# Side-chain swaps in a minibinder against a Faecalicoccus tail assembly chaperone

Target, the Faecalicoccus tail assembly chaperone: MKAIELTINGEVYKLVAGFGFLREINSKAKVQLDDIKQEKKVGMTLYFASLIDGDVEALADVIDMLNKGQTPRLKRSDVEDYIVDDDTDIDALFKTVIDFLSQANVSKKAMETLRGTMDQSKANQ

Starting minibinder, 67 residues: NPIIIKAPLKTYESIYKKFIEDMIEALKNLSEEEYEKHEKERDKVIKKIGNAEREFIRKLKEASKKQ

The two are predicted to dock like this:
């Protein structure tokens, strides 16, 4: 289980990328395939791209989801206030969260990419 | 309430194929050791992944609006 810590207003908060977080973030967005009864969960893809783009709403959402179930619990308003505070190194905060998620996201994407490519190649042979 | 993007299967498959091609390109020379210990190389890979994911979502949303 991977975890990092953030210090906000002198208090230490734990961010955990567990199964509950992955399920929640992936469920935030989905593609409905109109031709068949299938859905593809794309929430992690959406949020990771949004973080790379510097989307502060996505940053607040992700931090809130990562701290869910942890003690102490961050208030959403405290996250938002921290993000807009002139003293906050916002670039460092984005990098911390992006780097934390990329370790799991990259490994999953690499495996999905390789598996999907190989399956399509074999099906076309 | 989740964000819902509606797309025909053939349209999704075309957009997904391009996304996978971009991801393969981003990861083609990646080693786990290099990714973890070389911050500048990690940053480059993360940027390429983010670009591919952004284009994937953008194209899906664009296709959804044309319906």

The site had two parts. The binder's N-terminal strand paired, backbone to backbone, with target residues Lys28 to Asp34. Its helices lay against a helical target surface, where Val42, Thr45, Leu46 and Phe48 offered largely nonpolar packing, and Asp53 and Lys95 offered salt bridges.

All structures and binding effects described here were computed, and would need experiments to confirm them. Each mutant was made from the incumbent, the best design up to that point, and compared with it.

## 1. Ile24Ala and Glu53Ser

Binder Ile24 rested on target Thr117, and binder Glu53 on target Thr45 and Phe48. The predicted interaction benefited, and both swaps entered the incumbent. Ala24 had no steady contact, Ser53 met target Ala49, and binder Phe19 gained target Thr45. A shorter side chain at 53 may have suited this largely nonpolar patch, although neither swap was tested alone.

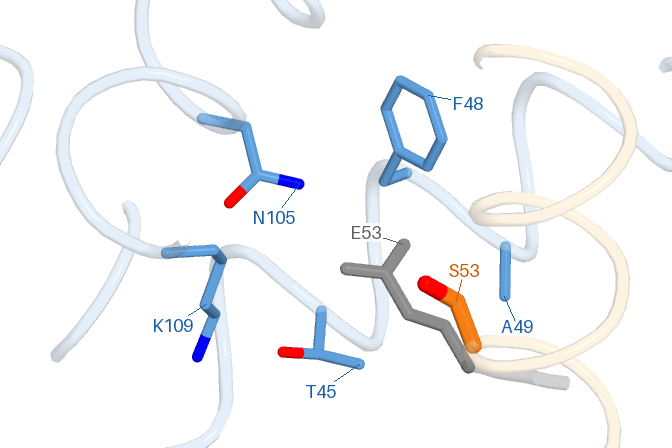
Glu53Ser, with the old side chain gray, the new one orange, and target Thr45, Phe48, Ala49, Asn105 and Lys109 blue. Throughout, dashed lines are the polar contacts of just the one model drawn; the discussion ignores those that don't recur across predictions.

## 2. Glu13Gln and Leu60Tyr

Binder Glu13 touched target Asn124, and binder Leu60 target Val31. Together, the swaps were a large setback for predicted binding. Neither new residue held a contact, and binder Ile57 lost target Thr45. Tyrosine may have been too bulky for the space beside target Val31.

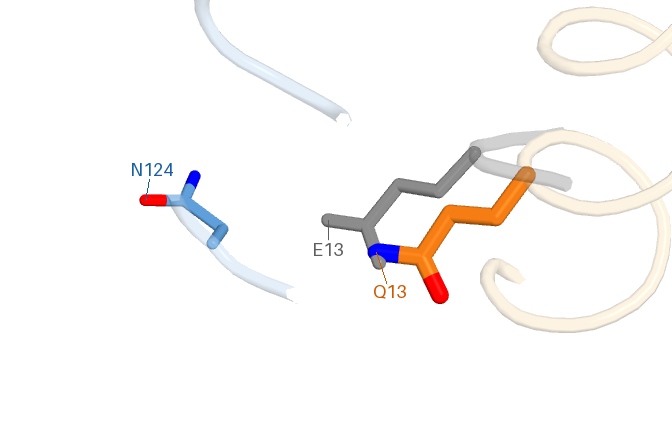
Glu13Gln beside target Asn124.

## 3. Pro8Val, Tyr12Phe and Ile46Met

Binder Pro8 grazed target Asp34 and Asp35, Tyr12 lay against target Val31, Leu33 and Lys40, and Ile46 met target Asp99 and Ser102. The swaps were predicted to make a much looser binder. No reliable bound arrangement emerged, so the effects of losing proline's rigidity, tyrosine's hydroxyl and isoleucine's branching could not be separated.

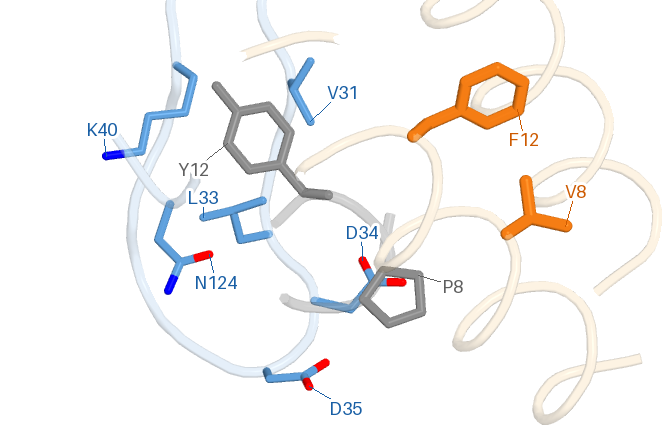
Tyr12Phe and Pro8Val overlaid on the incumbent's pose, with target Val31, Leu33, Asp34, Asp35 and Lys40.

## 4. Ile5Gln, Ala7Arg and Phe56Leu

Binder Ile5 and Ala7 hydrogen-bonded to the target backbone, with Ile5 also covering target Val31, while Phe56 sat on target Val42 and Thr45. Computed affinity was greatly reduced, and the binder could not be placed with confidence. Poorer nonpolar packing in both parts of the site was a possible cause.

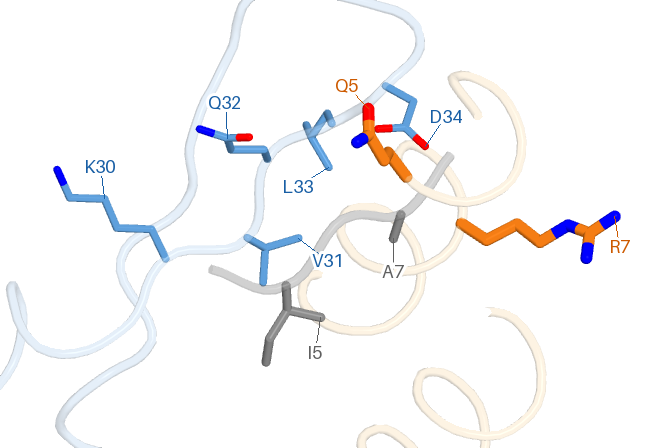
Ile5Gln and Ala7Arg overlaid on the incumbent's pose, along target Lys30 to Asp34.

## 5. Glu13Phe and Arg42Glu

Binder Glu13 contacted target Asn124, while Arg42 brushed target Asp99 and Gln103. According to the model, the pair likely diminished binding. Phe13 scarcely reached target Gln125, and Glu42 brought a negative charge close to target Asp99, suggesting repulsion.

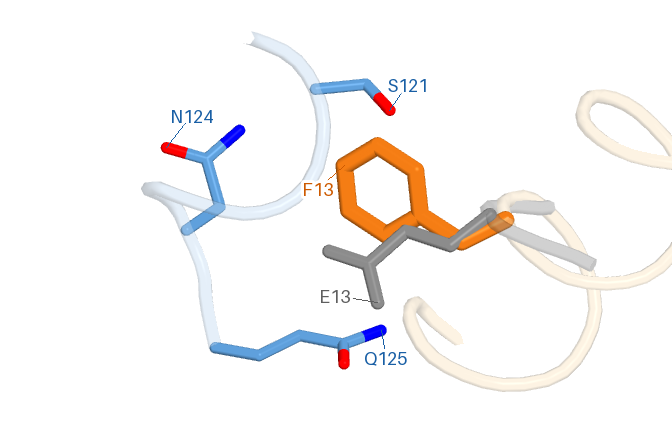
Glu13Phe with target Ser121, Asn124 and Gln125.

## 6. Tyr35Trp and Ile57Leu

Binder Tyr35 hydrogen-bonded to target Ser102 and leaned on target Gln103 and Val106, while Ile57 covered target Thr45 and Leu46. The modelled interaction suffered. Leu57 kept both partners, but Trp35 touched target Ser102 and Val106 without the hydrogen bond. The missing hydroxyl may have mattered, as may the lost contact between binder Ser53 and target Ala49.

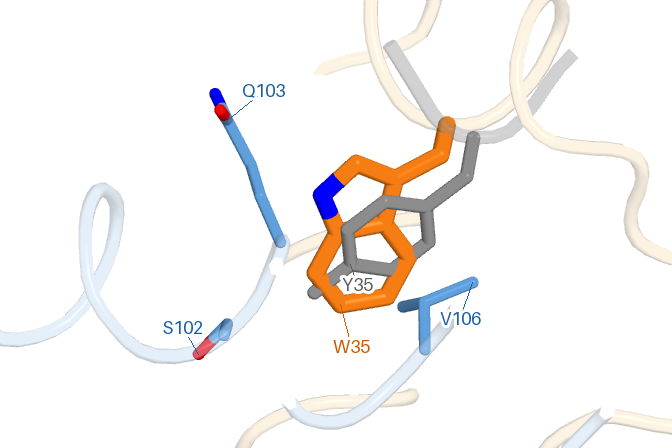
Tyr35Trp with target Ser102, Gln103 and Val106.

## 7. Ile3Pro and Glu36His

Binder Ile3 paired with the backbone of target Lys28 and Lys30, and Glu36 formed a salt bridge with target Lys2. The swaps were a setback for computed binding. His36 lost the bridge, and Pro3 only skimmed the target. Proline lacks an amide hydrogen, which probably undermined the strand pairing.

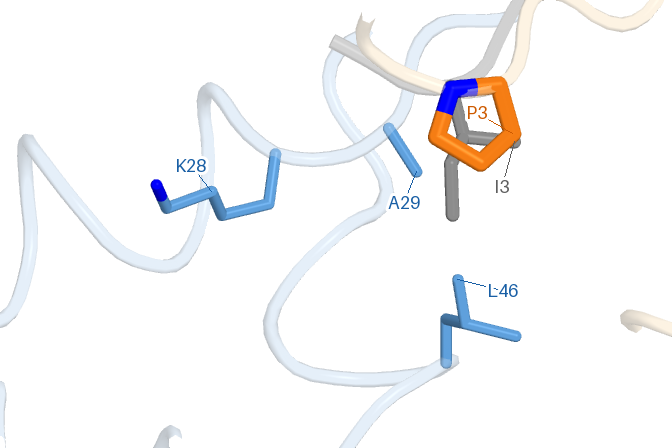
Ile3Pro with target Lys28, Ala29 and Leu46.

## 8. Leu9Asp and Glu32Arg

Binder Leu9 lay against target Asp35 and Ile36, its backbone bonding to the former, and Glu32 hydrogen-bonded to target Ser107. The mutant was predicted to be neither tighter nor looser, and the incumbent stayed. Arg32 made only glancing contacts, and binder Ala7 lost its bond to target Asp34. Asp9 retained the backbone bond and the Ile36 contact, suggesting that neither required leucine.

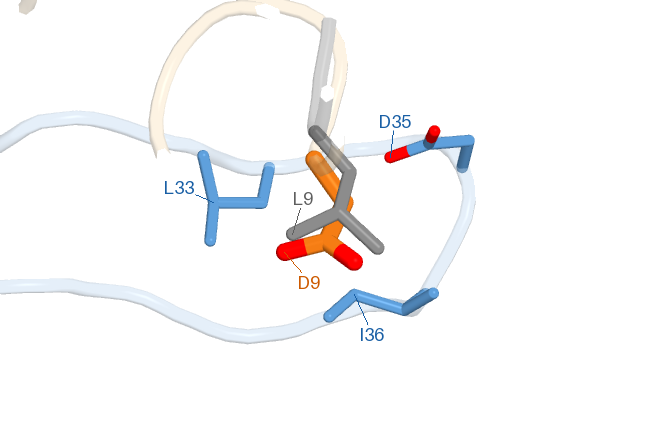
Leu9Asp with target Leu33, Asp35 and Ile36.

## 9. Pro2Thr and Glu13His

Binder Pro2 rested on target Lys28, and Glu13 on target Asn124. Expected affinity was essentially unchanged, and neither swap was kept. Thr2 met target Lys30 instead, while His13 had no steady partner, so both original contacts appeared dispensable.

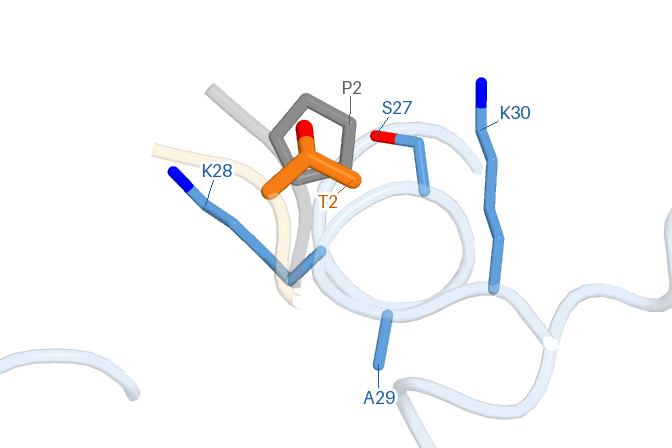
Pro2Thr beside target Ser27 to Lys30.

## 10. Lys17Val and Phe56Lys

Binder Lys17 had no steady target contact, whereas Phe56 covered target Val42 and Thr45. By the model's account, the swaps likely diminished binding severely, leaving the pose uncertain. A charge in place of an aromatic ring plausibly suited this patch poorly, although Val17 could also have weakened its own helix.

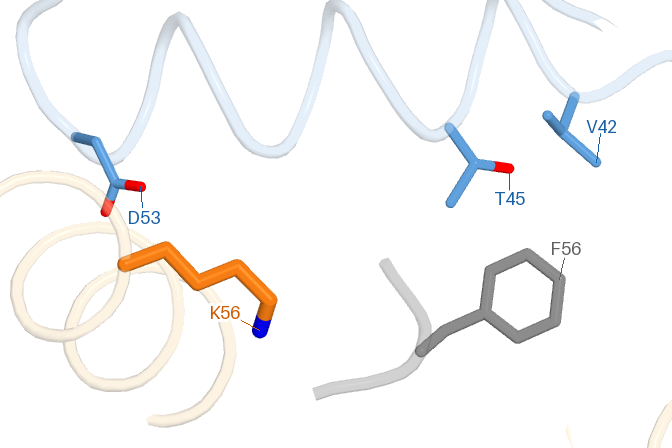
Phe56Lys overlaid on the incumbent's pose, with target Val42, Thr45 and Asp53.

## 11. Ile3Leu, Ile49Thr and Leu60Tyr

Binder Ile3 paired with target Lys28 and Lys30, Ile49 contacted target Phe48, and Leu60 target Val31. The predicted interaction suffered greatly, and no dependable pose remained. Leu60Tyr had again accompanied a large loss, but the smaller, more polar Thr49 could also have contributed.

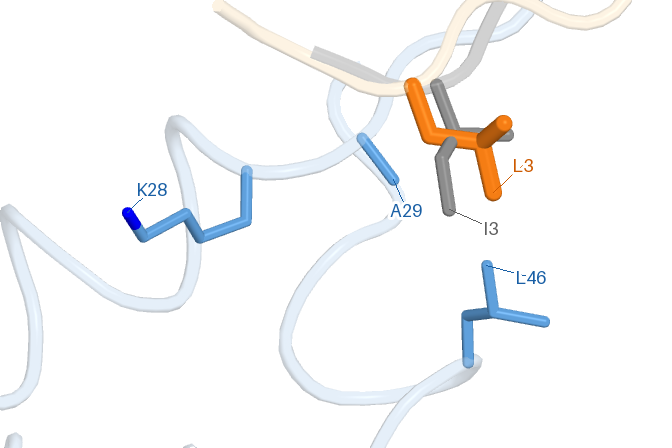
Ile3Leu with target Lys28, Ala29 and Leu46.

## 12. Leu9Ile and Tyr12Pro

Binder Leu9 met target Asp35 and Ile36, and Tyr12 spanned target Val31, Leu33 and Lys40. The pair was a major setback for modelled binding. The binder shifted: Ile9 now paired with target Lys30 and Gln32, Ile3 lost its backbone bonds, and Pro12 hardly reached the target. Replacing the aromatic ring with a helix-breaking residue may have prompted the slip.

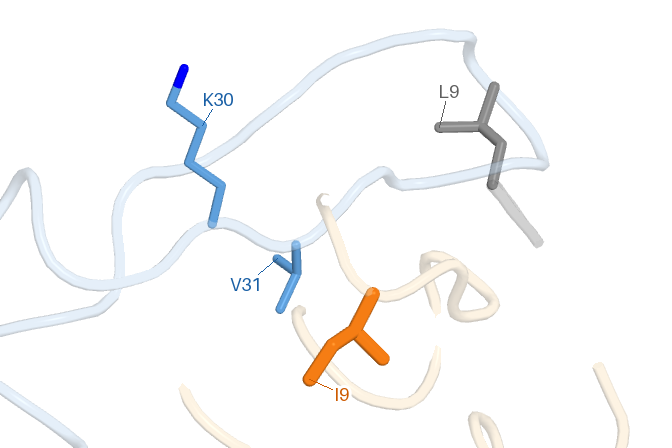
Leu9Ile with target Lys30 and Val31, the old binder overlaid on the new pose.

## 13. Tyr16His, Phe19Tyr and Ser53Asp

Binder Tyr16 grazed target Lys122, Phe19 lay on target Thr45, and Ser53 on target Ala49. The mutant was computed to bind about as tightly as the incumbent and was not retained. Asp53 added packing on target Thr45 and a salt bridge to target Lys109, while Tyr19 made only faint contacts and His16 no steady ones. Gains and losses may have cancelled.

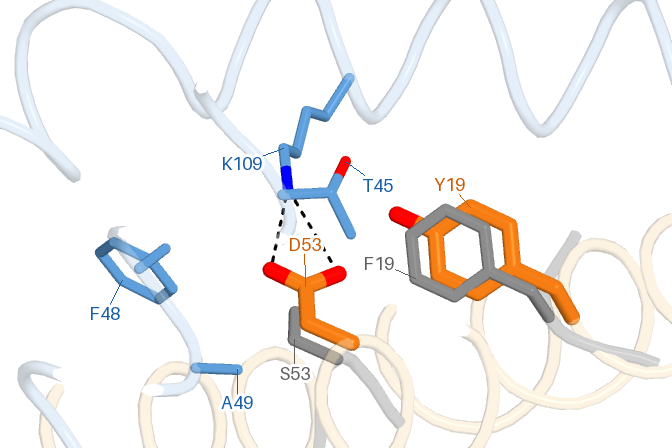
Ser53Asp and Phe19Tyr with target Thr45, Phe48, Ala49 and Lys109.

## 14. Ala7Asn, Tyr16Gln and Arg54Tyr

Binder Ala7 paired with target Gln32 and Asp34, Tyr16 brushed target Lys122, and Arg54 formed a salt bridge with target Asp53. Predicted affinity fell sharply, with no trustworthy pose. Neutral tyrosine could not supply that bridge, a possible cause that the accompanying swaps left unproven.

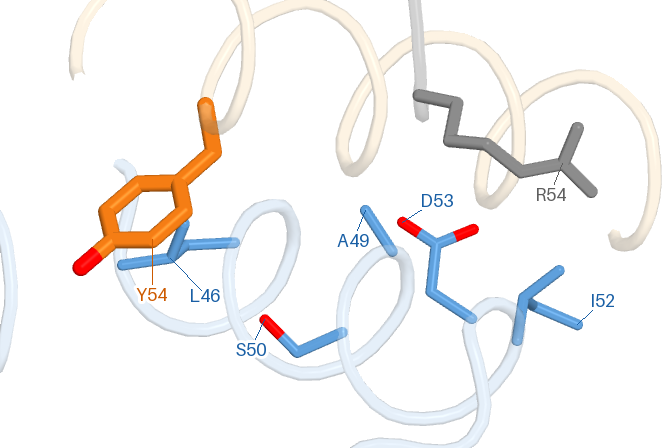
Arg54Tyr overlaid on the incumbent's pose, with target Leu46, Ala49, Ser50, Ile52 and Asp53.

## 15. Lys6Ala and Pro8Ile

Binder Lys6 lightly touched target Gln32 and Asp34, as Pro8 did target Asp34 and Asp35. The model indicated that the swaps likely diminished binding greatly, and it gave no reliable placement. Such slight contacts did not explain the loss, though proline may have shaped the turn from strand to helix.

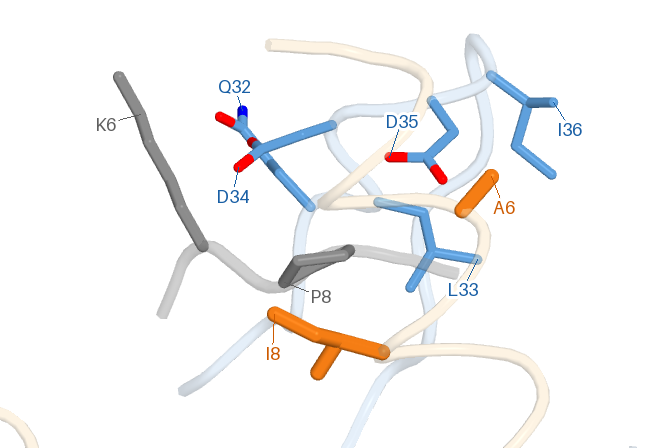
Pro8Ile and Lys6Ala overlaid on the incumbent's pose, along target Gln32 to Ile36.

## 16. Phe19Val and Arg42Leu

Binder Phe19 rested on target Thr45, and Arg42 skimmed target Asp99 and Gln103. The computed interaction suffered badly, and the bound arrangement was unresolved. Valine may have been too short to replace the ring, although the loss of arginine could also have counted.

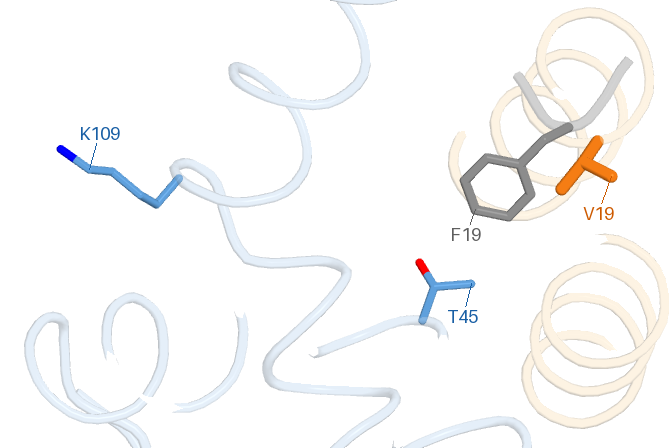
Phe19Val with target Thr45 and Lys109.

## 17. Ile3Arg and Phe19Val

Binder Ile3 bonded to target Lys28 and Lys30 and covered target Ala29, while Phe19 met target Thr45. These swaps were a large setback for predicted binding. Arg3 kept the strand contacts and added target Leu46, whereas Val19 had no steady partner. Together with the previous mutant, this cast suspicion on Phe19Val without isolating it.

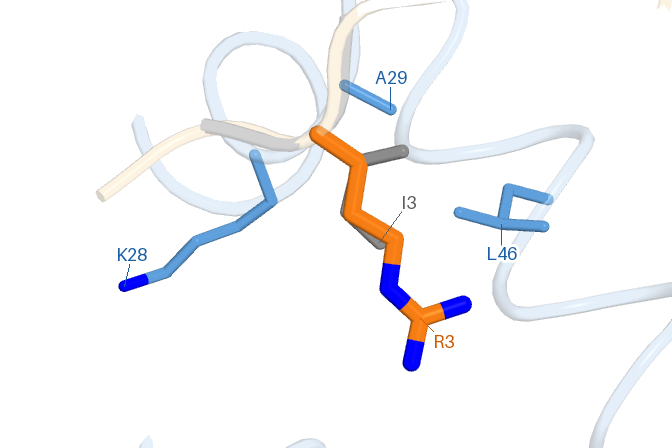
Ile3Arg with target Lys28, Ala29 and Leu46.

## 18. Lys6Glu and Glu13Gln

Binder Lys6 grazed target Gln32 and Asp34, and Glu13 touched target Asn124. The modelled binder was neither tighter nor looser, so the incumbent stood. Glu6 sat near the like charge of target Asp34, and Gln13 lost its contact. This apparent tolerance pointed to Leu60Tyr in mutant 2 and, less directly, Pro8Ile in mutant 15 as the costly swaps.

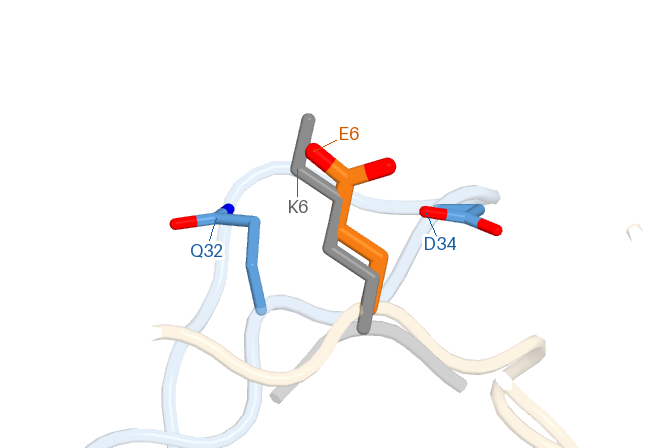
Lys6Glu with target Gln32 and Asp34.

## 19. Leu9Ala, Leu27Tyr and Glu36Ala

Binder Leu9 lay against target Asp35 and Ile36, Leu27 against target Val106 and Lys109, and Glu36 bridged to target Lys2. Predicted affinity improved, and all three swaps were kept. Ala9 preserved the backbone bond to target Asp35 and nestled against target Leu33 and Ile36. Tyr27 reached target Met111, Ala36 gave up the salt bridge, and binder Ile46 gained target Ile98. The new nonpolar packing may explain the gain, but no single swap could be credited.

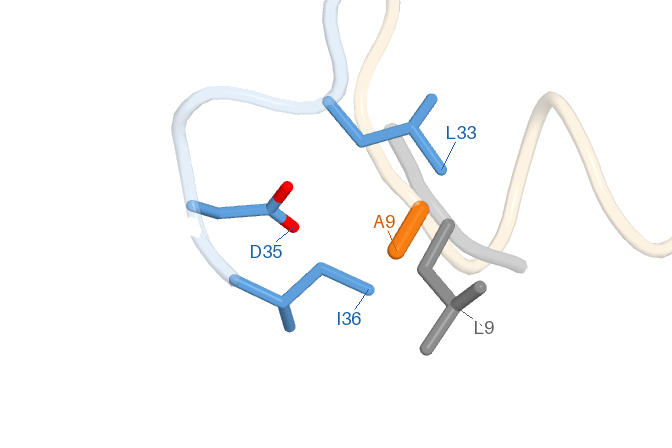
Leu9Ala with target Leu33, Asp35 and Ile36.

## The best design and what the target favored

Mutant 19 was the best overall, combining Leu9Ala, Ile24Ala, Leu27Tyr, Glu36Ala and Glu53Ser. Its interface was confidently modelled, and its predicted binding was far better than that of the starting design.

Final sequence: NPIIIKAPAKTYESIYKKFIEDMAEAYKNLSEEEYAKHEKERDKVIKKIGNASREFIRKLKEASKKQ

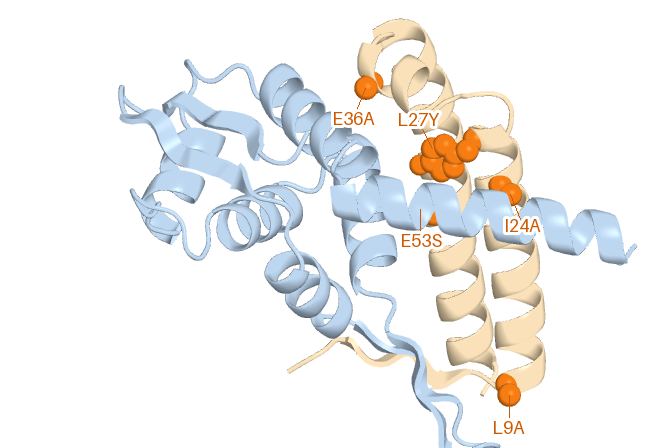
The final complex, with the target pale blue, the binder pale orange and the changed side chains as orange spheres.

The predictions favored a binder strand whose positions 3, 5 and 7 paired with the backbone of target Lys28 to Gln32, followed by proline at 8. They also favored keeping large nonpolar or aromatic side chains: binder Ile5, Tyr12 and Leu60 around target Val31, binder Phe19, Phe56 and Ile57 around target Thr45, and binder Ile46 and Ile49 on target Ile98 and Phe48. The retained polar links joined binder Tyr35 to target Ser102, binder Arg54 to target Asp53, and binder Glu39 and Asp43 to target Lys95.

Small residues at binder positions 9, 24, 36 and 53, and tyrosine at 27, accompanied the predicted gains, while positions 2, 6, 13 and 32 tolerated some change. With the caveat that swaps were always tested in groups, the predictions argued against proline at 3 or 12, valine at 19, tryptophan at 35, an acid at 42, leucine or lysine at 56, and tyrosine at 60.